Biochemist: What surface does this nanobody cover on its target, a nucleotidyltransferase from Phnomibacter?

The target sequence is: MHPIIDNNKKAIIELCKQHGIASLCVFGSVLRNDFGPESDVDFLVSYVPDQSQLEKFDAFLSLKNNLEHLLKRDVDLLDAESIDNKYLRFFINQEKQLLYGEA

The starting nanobody is: EVQLQASGGGFVQPGGSLRLSCAASGATLSKYIIGWFRQAPGKEREFVSAIYIGRFANHYYADSVKGRFTISRDNSKNTVYLQMNSLRAEDTATYYCAWIKVSPDFSKTIYWGQGTQVTVSS

Predicted complex (target, then binder):
């Protein structure tokens, strides 16, 4: 796992607990050799059951901002429930790595 | 400075459709969160839908509109849309679009557009 993740893993997990996150995975360039100083960090997120959409939206805003502050770069959070492109879902599922919770 | 123009409201019968538009000027929509909110007379403004515009689009919908409303964007026109289908009397409200920015100190800044009236009546 890239050091940006490994060095911050404990803090990332704590943010997940604070935001009602059921699972968090990394994917994209952070898992590959083409990750550079300008690369975004991509996360796949799912939320615990029984949260309203407003609660999920507030958690998304807060988690994204907190992760960007922690990692000092842009973060893309992709809500697993928002994926409506089956090819994108397949691609992410092939490469993703679990950080928190159960996949 | 960011300016938001909401439009597309009107009168429609139950079961009908409308498409609202939120056009932004003064900034690009990339890396911004655009939300739709509504306010019926005597009620507080409530969340309807939001879209995060990045490499991936995240969509959020209030439970009361999920399955009936679809939020989308047109990057070439710097515009976000709310397609409202299967409209009901309880959807009657003034609809507002908002640009939502979260500062590094976790405060939210909400820039409101002008409201557009949606009325669903027989």
């Amino acid at each position: 796992m890239h050091p940006i993740i490994d060095n911050n893993k404990k803090a990332i997990i704590e943010l997940c607990k604070q935001h009602g996150i059921a699972s968090l995975c990394v994917f994209g360039s952070v898992l590959r050799n083409d990750f550079g100083p300008e690369s975004d960090v991509d996360f796949l997120v799912s939320y615990v059951p029984d949260q309203s959409q407003l609660e999920k939206f507030d958690a998304f805003l807060s988690l994204k901002n907190n992760l960007e502050h922690l990692l000092k770069r842009d973060v893309d959070l992709l809500d697993a429930e928002s994926i409506d492109n089956k090819y994108l879902r397949f691609f992410i599922n092939q490469e993703k790595q679990l950080l928190y919770g159960e996949a | 400075e960011v300016q938001l123009q909401a439009s597309g409201g009107g009168f429609v019968q139950p079961g009908g459709s409308l498409r609202l538009s939120c056009a932004a000027s003064g900034a690009t929509l990339s890396k911004y969160i655009i939300g739709w909110f509504r306010q019926a007379p005597g009620k507080e403004r409530e969340f309807v839908s939001a879209i995060y515009i990045g490499r991936f689009a995240n969509h959020y919908y209030a439970d009361s509109v999920k399955g009936r409303f679809t939020i989308s964007r047109d990057n070439s026109k710097n515009t976000v849309y709310l397609q409202m289908n299967s409209l009901r009397a309880e959807d009657t409200a003034t609809y507002y679009c908002a640009w939502i920015k979260v500062s590094p100190d976790f405060s939210k800044t909400i820039y409101w557009g002008q409201g557009t009236q949606v009325t669903v009546s027989s």

Structural biologist: It covers a helix bearing hydrophobic F57, F60 and L61, and neighbouring strands where L78 lies among acidic D42, D76 and D79. The binder's CDR2 reaches the strands, while all three CDRs and some framework meet the helix. Numbering is sequential along each chain. Every structure and binding effect here is a computed estimate, presumably reasonable, but not a measurement.

Biochemist: What's the binding verdict on I33->P in CDR1?

Structural biologist: Favorable: much stronger predicted binding, making this the best design so far. Proline rests against target F57 and L61, as isoleucine does. CDR2 gains packing on target F57 and D76, although a salt bridge and a hydrogen bond disappear elsewhere. The rigid ring may help seat the neighbouring loop.

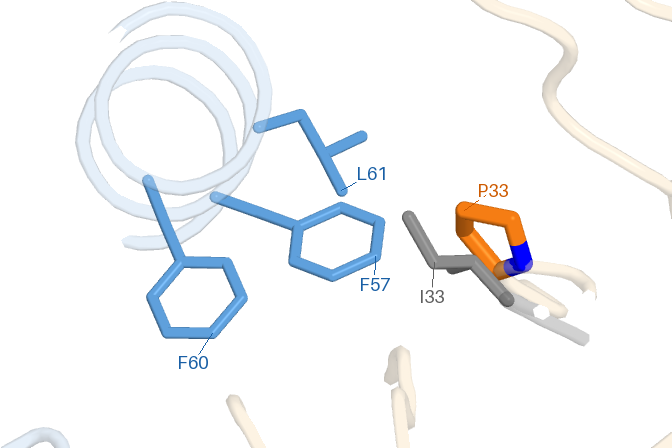
I33->P is shown with target F57, F60 and L61, the old side chain gray, the new one orange and the target's residues blue. Here and below, any dashes link polar atoms that lie close in one sampled model; the text follows the consensus of the predictions, so the two can differ.

Biochemist: Is the candidate with F56->Y, P104->L and S107->R worth synthesizing for tighter binding?

Structural biologist: Likely yes; predicted binding improves, and all three carry forward. In CDR2, tyrosine keeps phenylalanine's contacts and adds target D42 and L88. In CDR3, leucine reaches target N65, N66 and H69, where proline has no stable partner. Position 107 makes no lasting contact either way. The added packing plausibly helps, but no single mutation can take the credit.

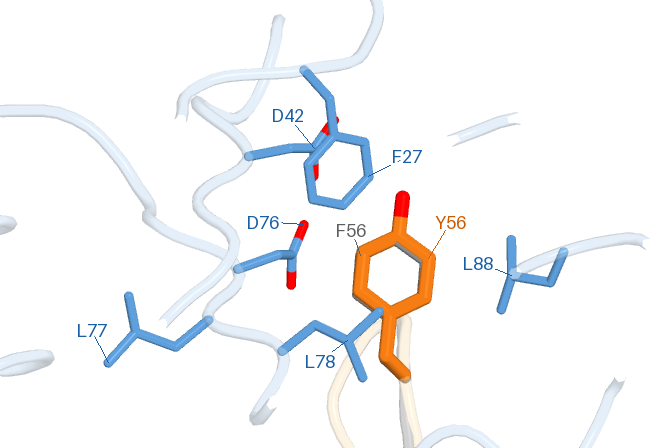
F56->Y is shown with target F27, D42, D76, L78 and L88.

Biochemist: Do G54->K, R55->Y and I100->F improve binding, or are they a liability?

Structural biologist: They're a serious predicted liability. In CDR2, K54 gains salt bridges to target D40 and D74, but Y55 loses arginine's bridge to target D76. In CDR3, F100 keeps target F57 and loses L61. New charge pairs apparently cannot offset the other changes.

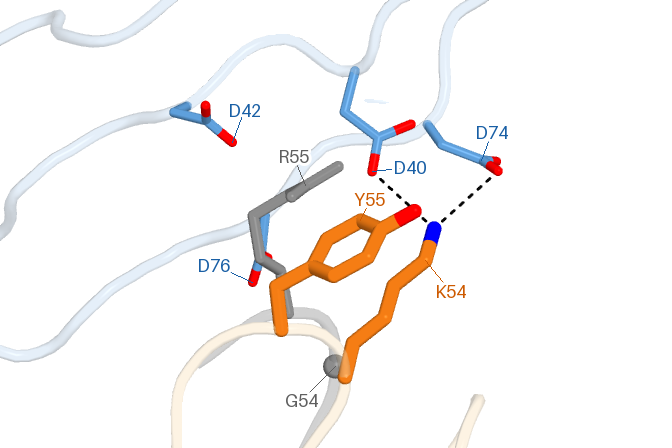
R55->Y and G54->K are shown with target D40, D42, D74 and D76.

Biochemist: Would one anticipate Y52->H binding less well than the best design so far?

Structural biologist: Yes, much weaker binding is predicted. This CDR2 tyrosine lies against target F57, F60 and K64; histidine trades F57 for L61. A smaller, more polar ring probably covers this hydrophobic patch poorly.

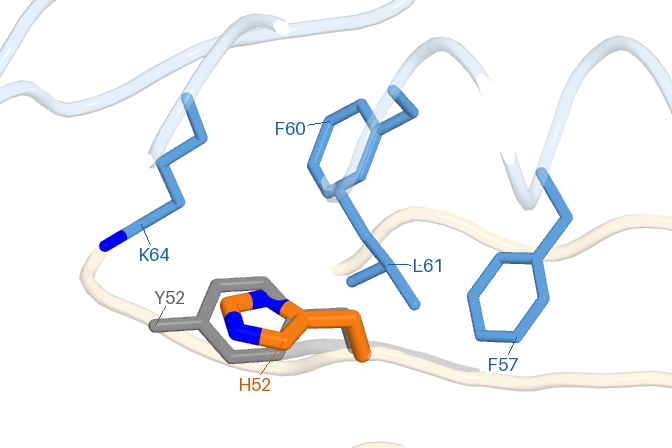
Y52->H is shown with target F57, F60, L61 and K64.

Biochemist: Quick question: do P33->L, A50->I, N58->R and L104->F make it bind better?

Structural biologist: No, it is predicted to bind far worse. Beforehand, binder P33 and A50 touch target F57, binder N58 hydrogen-bonds to the backbone of target L77 and D79, and binder L104 meets the helix. The candidate cannot be placed reliably, so its contacts are unknown. Crowding by larger side chains is only a guess.

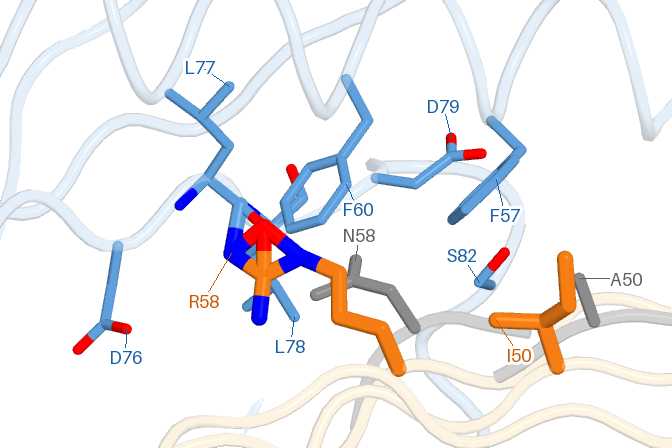
N58->R and A50->I are shown with target F57, F60, L77, L78 and D79.

Biochemist: What's the verdict on I51->M, H59->Y, I100->F and V102->F?

Structural biologist: Unfavorable: weaker predicted binding. In CDR2, Y59 loses histidine's hydrogen bonds to target S82 and D84. In CDR3, F102 loses valine's contact with target D58 and its backbone bond to N65. Positions 51 and 100 keep their partners, so the losses at 59 and 102 are the likelier causes.

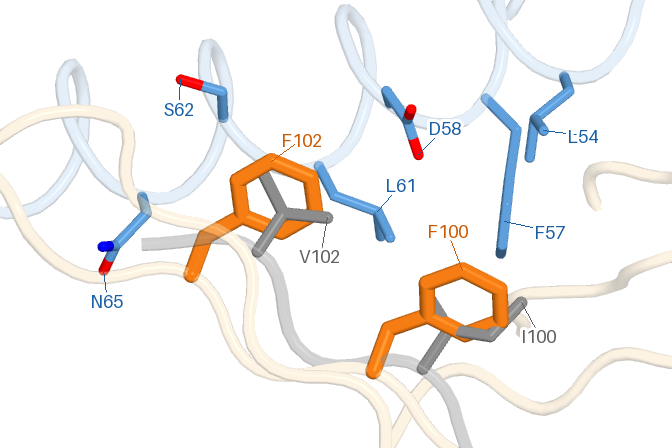
V102->F and I100->F are shown with target F57, D58, L61, S62 and N65.

Biochemist: Is a candidate with R55->K, A57->T, F106->L and K108->R worth making?

Structural biologist: Likely yes; it is predicted to bind better and becomes the best design so far. K55 bridges to target D40 and D42 instead of D76, keeping its backbone bond to D76, and binder Y56 gains a hydrogen bond to target D42. Binder T57 stays peripheral. In CDR3, L106 trades target A59 for D58, while R108 retains the salt bridge to target D58 and reaches L54. Better pairing with the acidic patch may contribute, though no mutation is isolated.

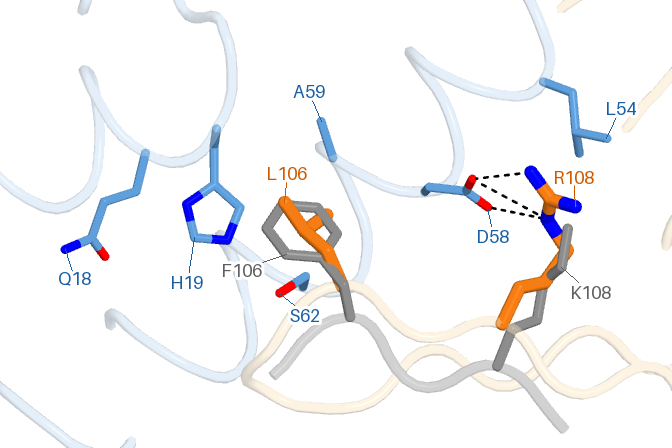
F106->L and K108->R are shown with target H19, L54, D58, A59 and S62.

Biochemist: Does Y56->G improve binding, or is it a liability?

Structural biologist: It's a major liability in the prediction. Tyrosine covers target F27, D42, D76 and L78, whereas glycine only grazes L78 and L88, and the binder shifts position. That suggests the ring anchors CDR2.

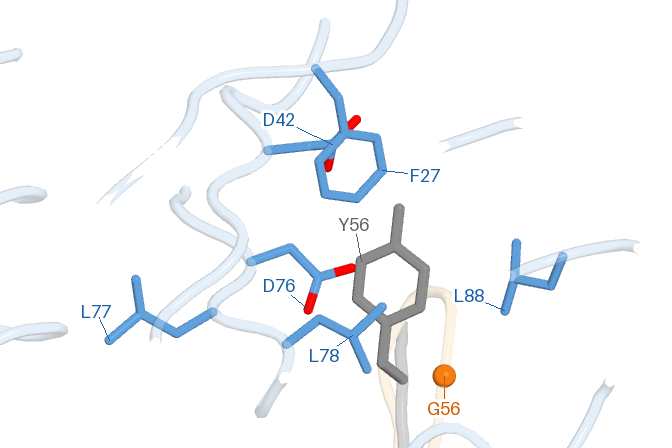
Y56->G is shown with target F27, D42, D76 and L78.

Biochemist: Is weaker binding predicted for Y56->I, N58->V, V102->L and L106->K?

Structural biologist: Yes, far weaker binding is expected. I56 touches target L78 and L88 but loses F27 and both aspartates. V58 lacks the amide that bonds to the target backbone at L77 and D79. L102 adds target S62, while K106 leaves target D58 and S62 and bonds to Q18. The CDR2 losses are plausible causes.

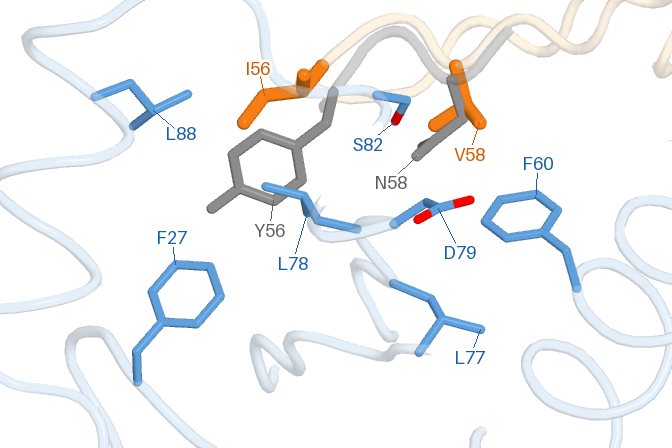
Y56->I and N58->V are shown with target F27, F60, L77, L78 and D79.

Biochemist: Briefly, do K55->N, Y56->G, T57->L and D105->E strengthen binding?

Structural biologist: No, predicted binding falls sharply. N55 hydrogen-bonds to target D76 but forfeits lysine's salt bridges, and G56 loses the ring's contacts. Positions 57 and 105 remain marginal. The glycine is damaging alone, so the others need not be to blame.

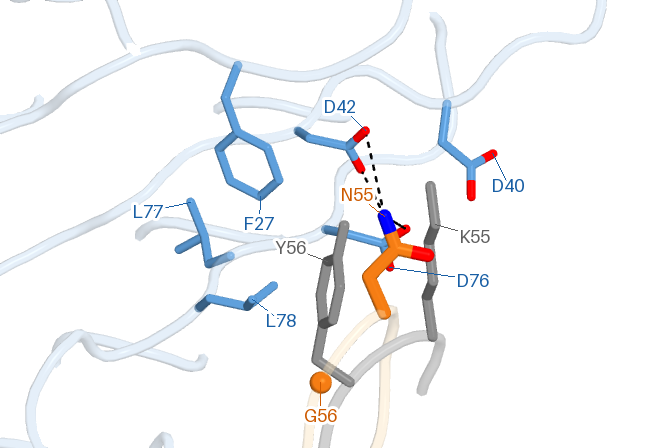
K55->N and Y56->G are shown with target F27, D40, D42, D76 and L78.

Biochemist: How does the verdict fall on N58->Y, V102->N and R108->M?

Structural biologist: Unfavorable, with much weaker computed binding. Y58 keeps the bond to target L77 but loses that to D79. M108 touches target D58 without arginine's salt bridge. N102 adds hydrogen bonds to target D58 and N65, apparently too little compensation, and binder Y52 loses some helix contact too.

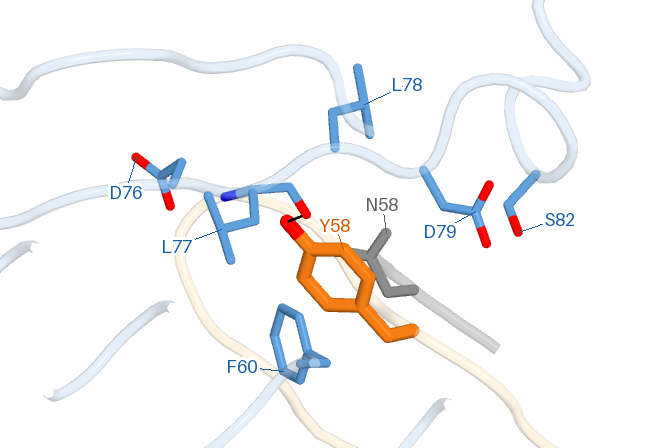
N58->Y is shown with target F60, L77, L78 and D79.

Biochemist: Would V102->L alone be worth synthesizing?

Structural biologist: No, it is predicted to bind worse. Valine touches target D58 and L61; leucine keeps only L61, and binder S103 and L104 lose their backbone bonds to target S62. The longer side chain may nudge CDR3 off the helix.

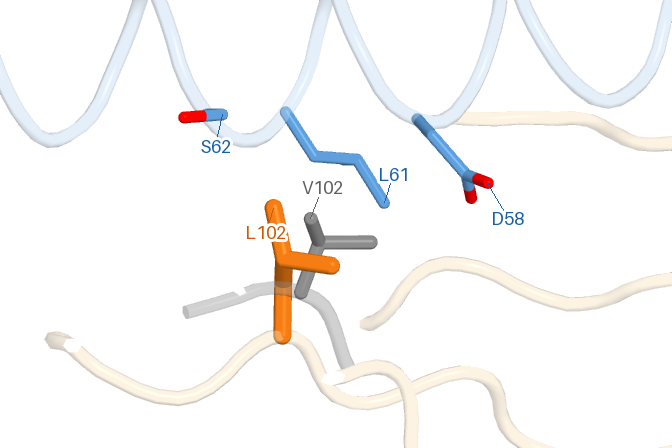
V102->L is shown with target D58, L61 and S62.

Biochemist: Are P33->S, Y56->F, T57->V and S103->T an improvement or a liability?

Structural biologist: Neither; they're predicted to be neutral and aren't kept. F56 loses the hydrogen bond to target D42 but preserves the packing, and the other positions retain their partners. The ring at 56 seems to matter more than its hydroxyl.

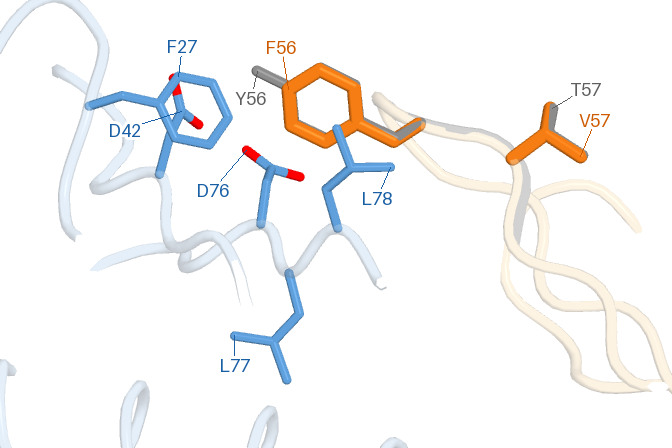
Y56->F and T57->V are shown with target F27, D42, D76 and L78.

Biochemist: Would one anticipate a loss of binding with Y32->K, S103->D and L106->M?

Structural biologist: No, comparable binding is expected, and the best design so far stands. Position 32 in CDR1 has no stable contact either way. Position 103 bonds to target S62 through its backbone, which may explain its tolerance. Methionine, like leucine, lies against target H19 and S62, exchanging D58 for A59.

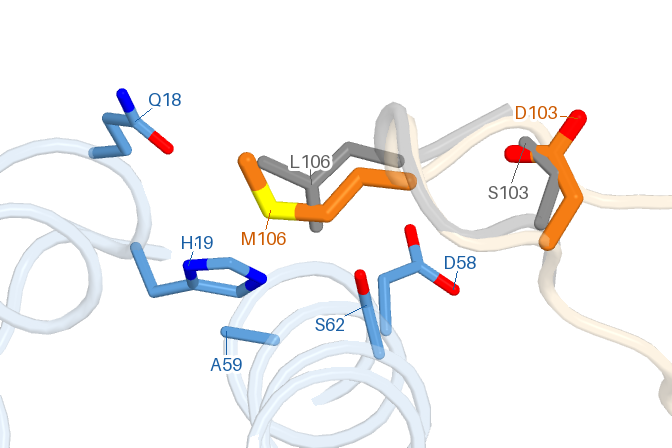
L106->M and S103->D are shown with target H19, D58, A59 and S62.

Biochemist: Does binding go up with K55->N, Y56->D, N58->Q and L106->I?

Structural biologist: No, modelled binding is far worse. The binder shifts, N55 replaces salt bridges with hydrogen bonds, and D56 leaves the ring's site for target D84 and L88. Q58 keeps its bonds to the target backbone but loses packing, and I106 moves to target N66. Removing a positive charge and adding a negative one probably suits this acidic surface badly.

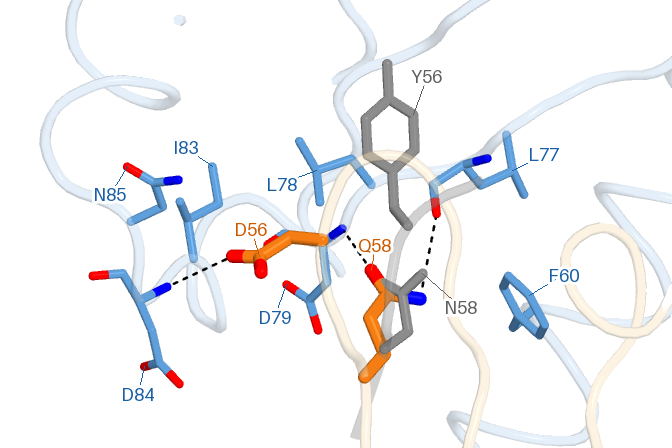
Y56->D and N58->Q are shown with target L77, L78, D79 and D84.

Biochemist: What's the binding verdict on L104->Y?

Structural biologist: Indifferent: no real change is predicted, so leucine stays. Both residues lie against target N65 and N66 and make backbone bonds to S62 and N66. The ring seems to add little.

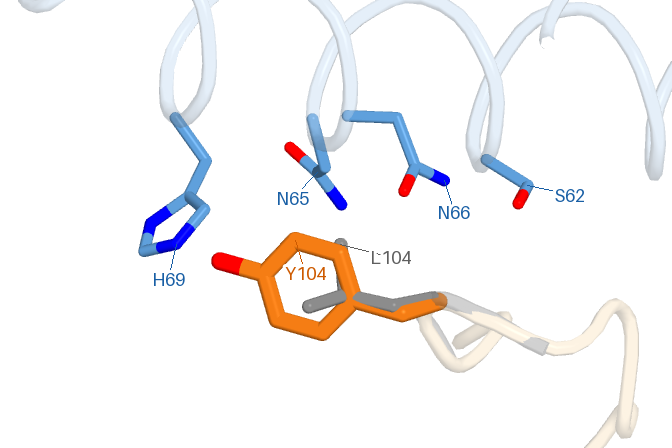
L104->Y is shown with target S62, N65, N66 and H69.

Biochemist: Is L104->Y together with K31->G and K55->R worth making for tighter binding?

Structural biologist: Probably not; predicted binding looks unchanged, and none is kept. Position 31 in CDR1 has no lasting contact before or after, and Y104 retains leucine's partners. R55 bridges to target D40 and D76 rather than D40 and D42, suggesting that either positive side chain serves.

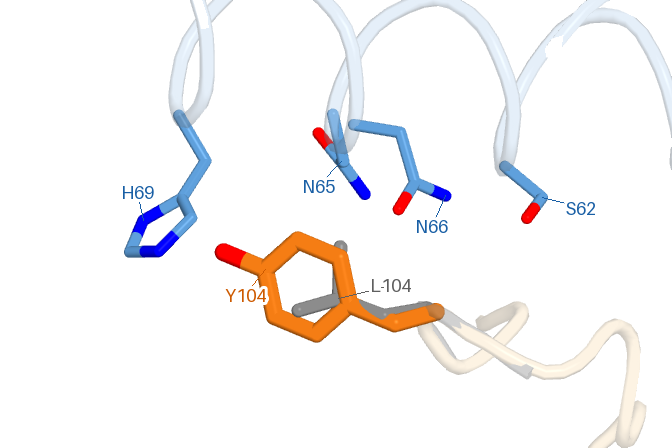
L104->Y is shown in this candidate with target S62, N65, N66 and H69.

Biochemist: Does V102->T help binding or hurt it?

Structural biologist: Neither, by the prediction, so valine stays. Threonine has a similar branched shape, keeps target D58 and L61, and adds a hydrogen bond to D58. That bond may merely repay the cost of taking the hydroxyl out of water.

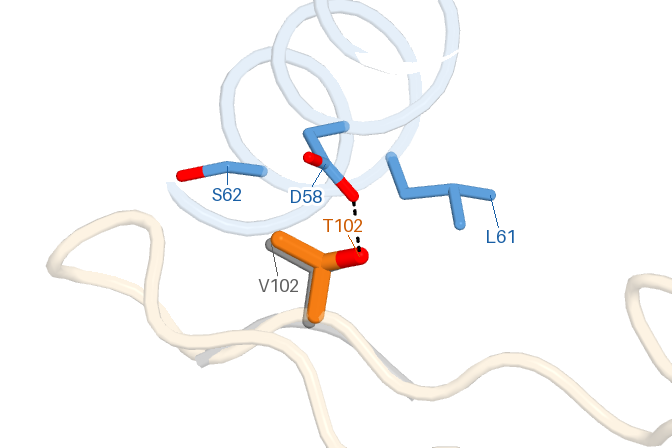
V102->T is shown with target D58, L61 and S62.

Biochemist: Would one expect Y52->I, T57->N and V102->H to bind less well?

Structural biologist: Yes, much weaker binding is expected. I52 keeps the target's hydrophobic patch but loses K64, and N57 remains peripheral. H102 adds hydrogen bonds to target D58 and N65, while binder S103 loses its bond to target S62. Both losing the tyrosine and enlarging position 102 could contribute.

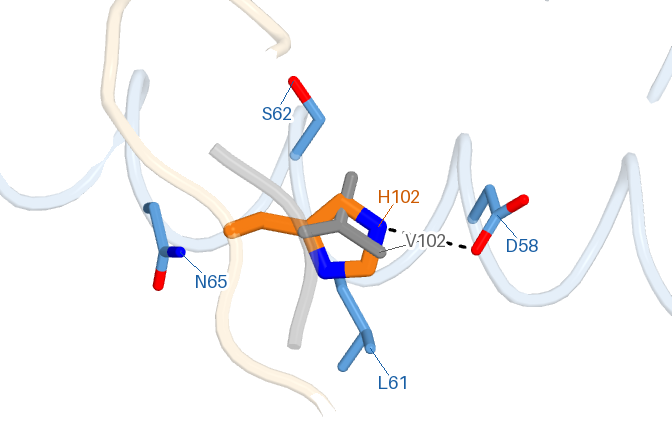
V102->H is shown with target D58, L61, S62 and N65.

Biochemist: Which design comes out best overall?

Structural biologist: The one carrying I33->P, R55->K, F56->Y, A57->T, P104->L, F106->L, S107->R and K108->R. It is predicted to bind far better than the start, with a confidently modelled interface.

Its sequence is: EVQLQASGGGFVQPGGSLRLSCAASGATLSKYPIGWFRQAPGKEREFVSAIYIGKYTNHYYADSVKGRFTISRDNSKNTVYLQMNSLRAEDTATYYCAWIKVSLDLRRTIYWGQGTQVTVSS

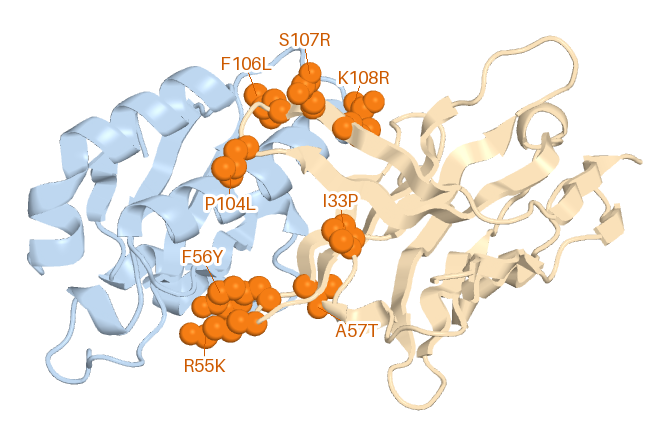
The final complex is shown with the target pale blue, the binder pale orange and side chains that differ from the start as orange spheres.

Biochemist: So what does this target want from a binder?

Structural biologist: The predictions favor hydrophobic cover for target F57, F60 and L61, supplied by binder P33, A50, Y52 and I100, with framework F37, F47 and Y60 extending along the helix. By the strands, they favor lysine or arginine at binder position 55 for the aspartates, an aromatic ring at 56 against target F27 and L78, and asparagine at 58 to bond with the backbone. Binder H59 adds bonds to target S82 and D84.

In CDR3, they favor a compact valine or threonine at 102, leucine or tyrosine at 104, a hydrophobic residue at 106, and a positive charge at 108 facing target D58, though the evidence for 106 and 108 comes from combined mutations. They argue against replacing binder Y52 or N58, removing the ring at 56 or enlarging 102, even when new hydrogen bonds appear in exchange.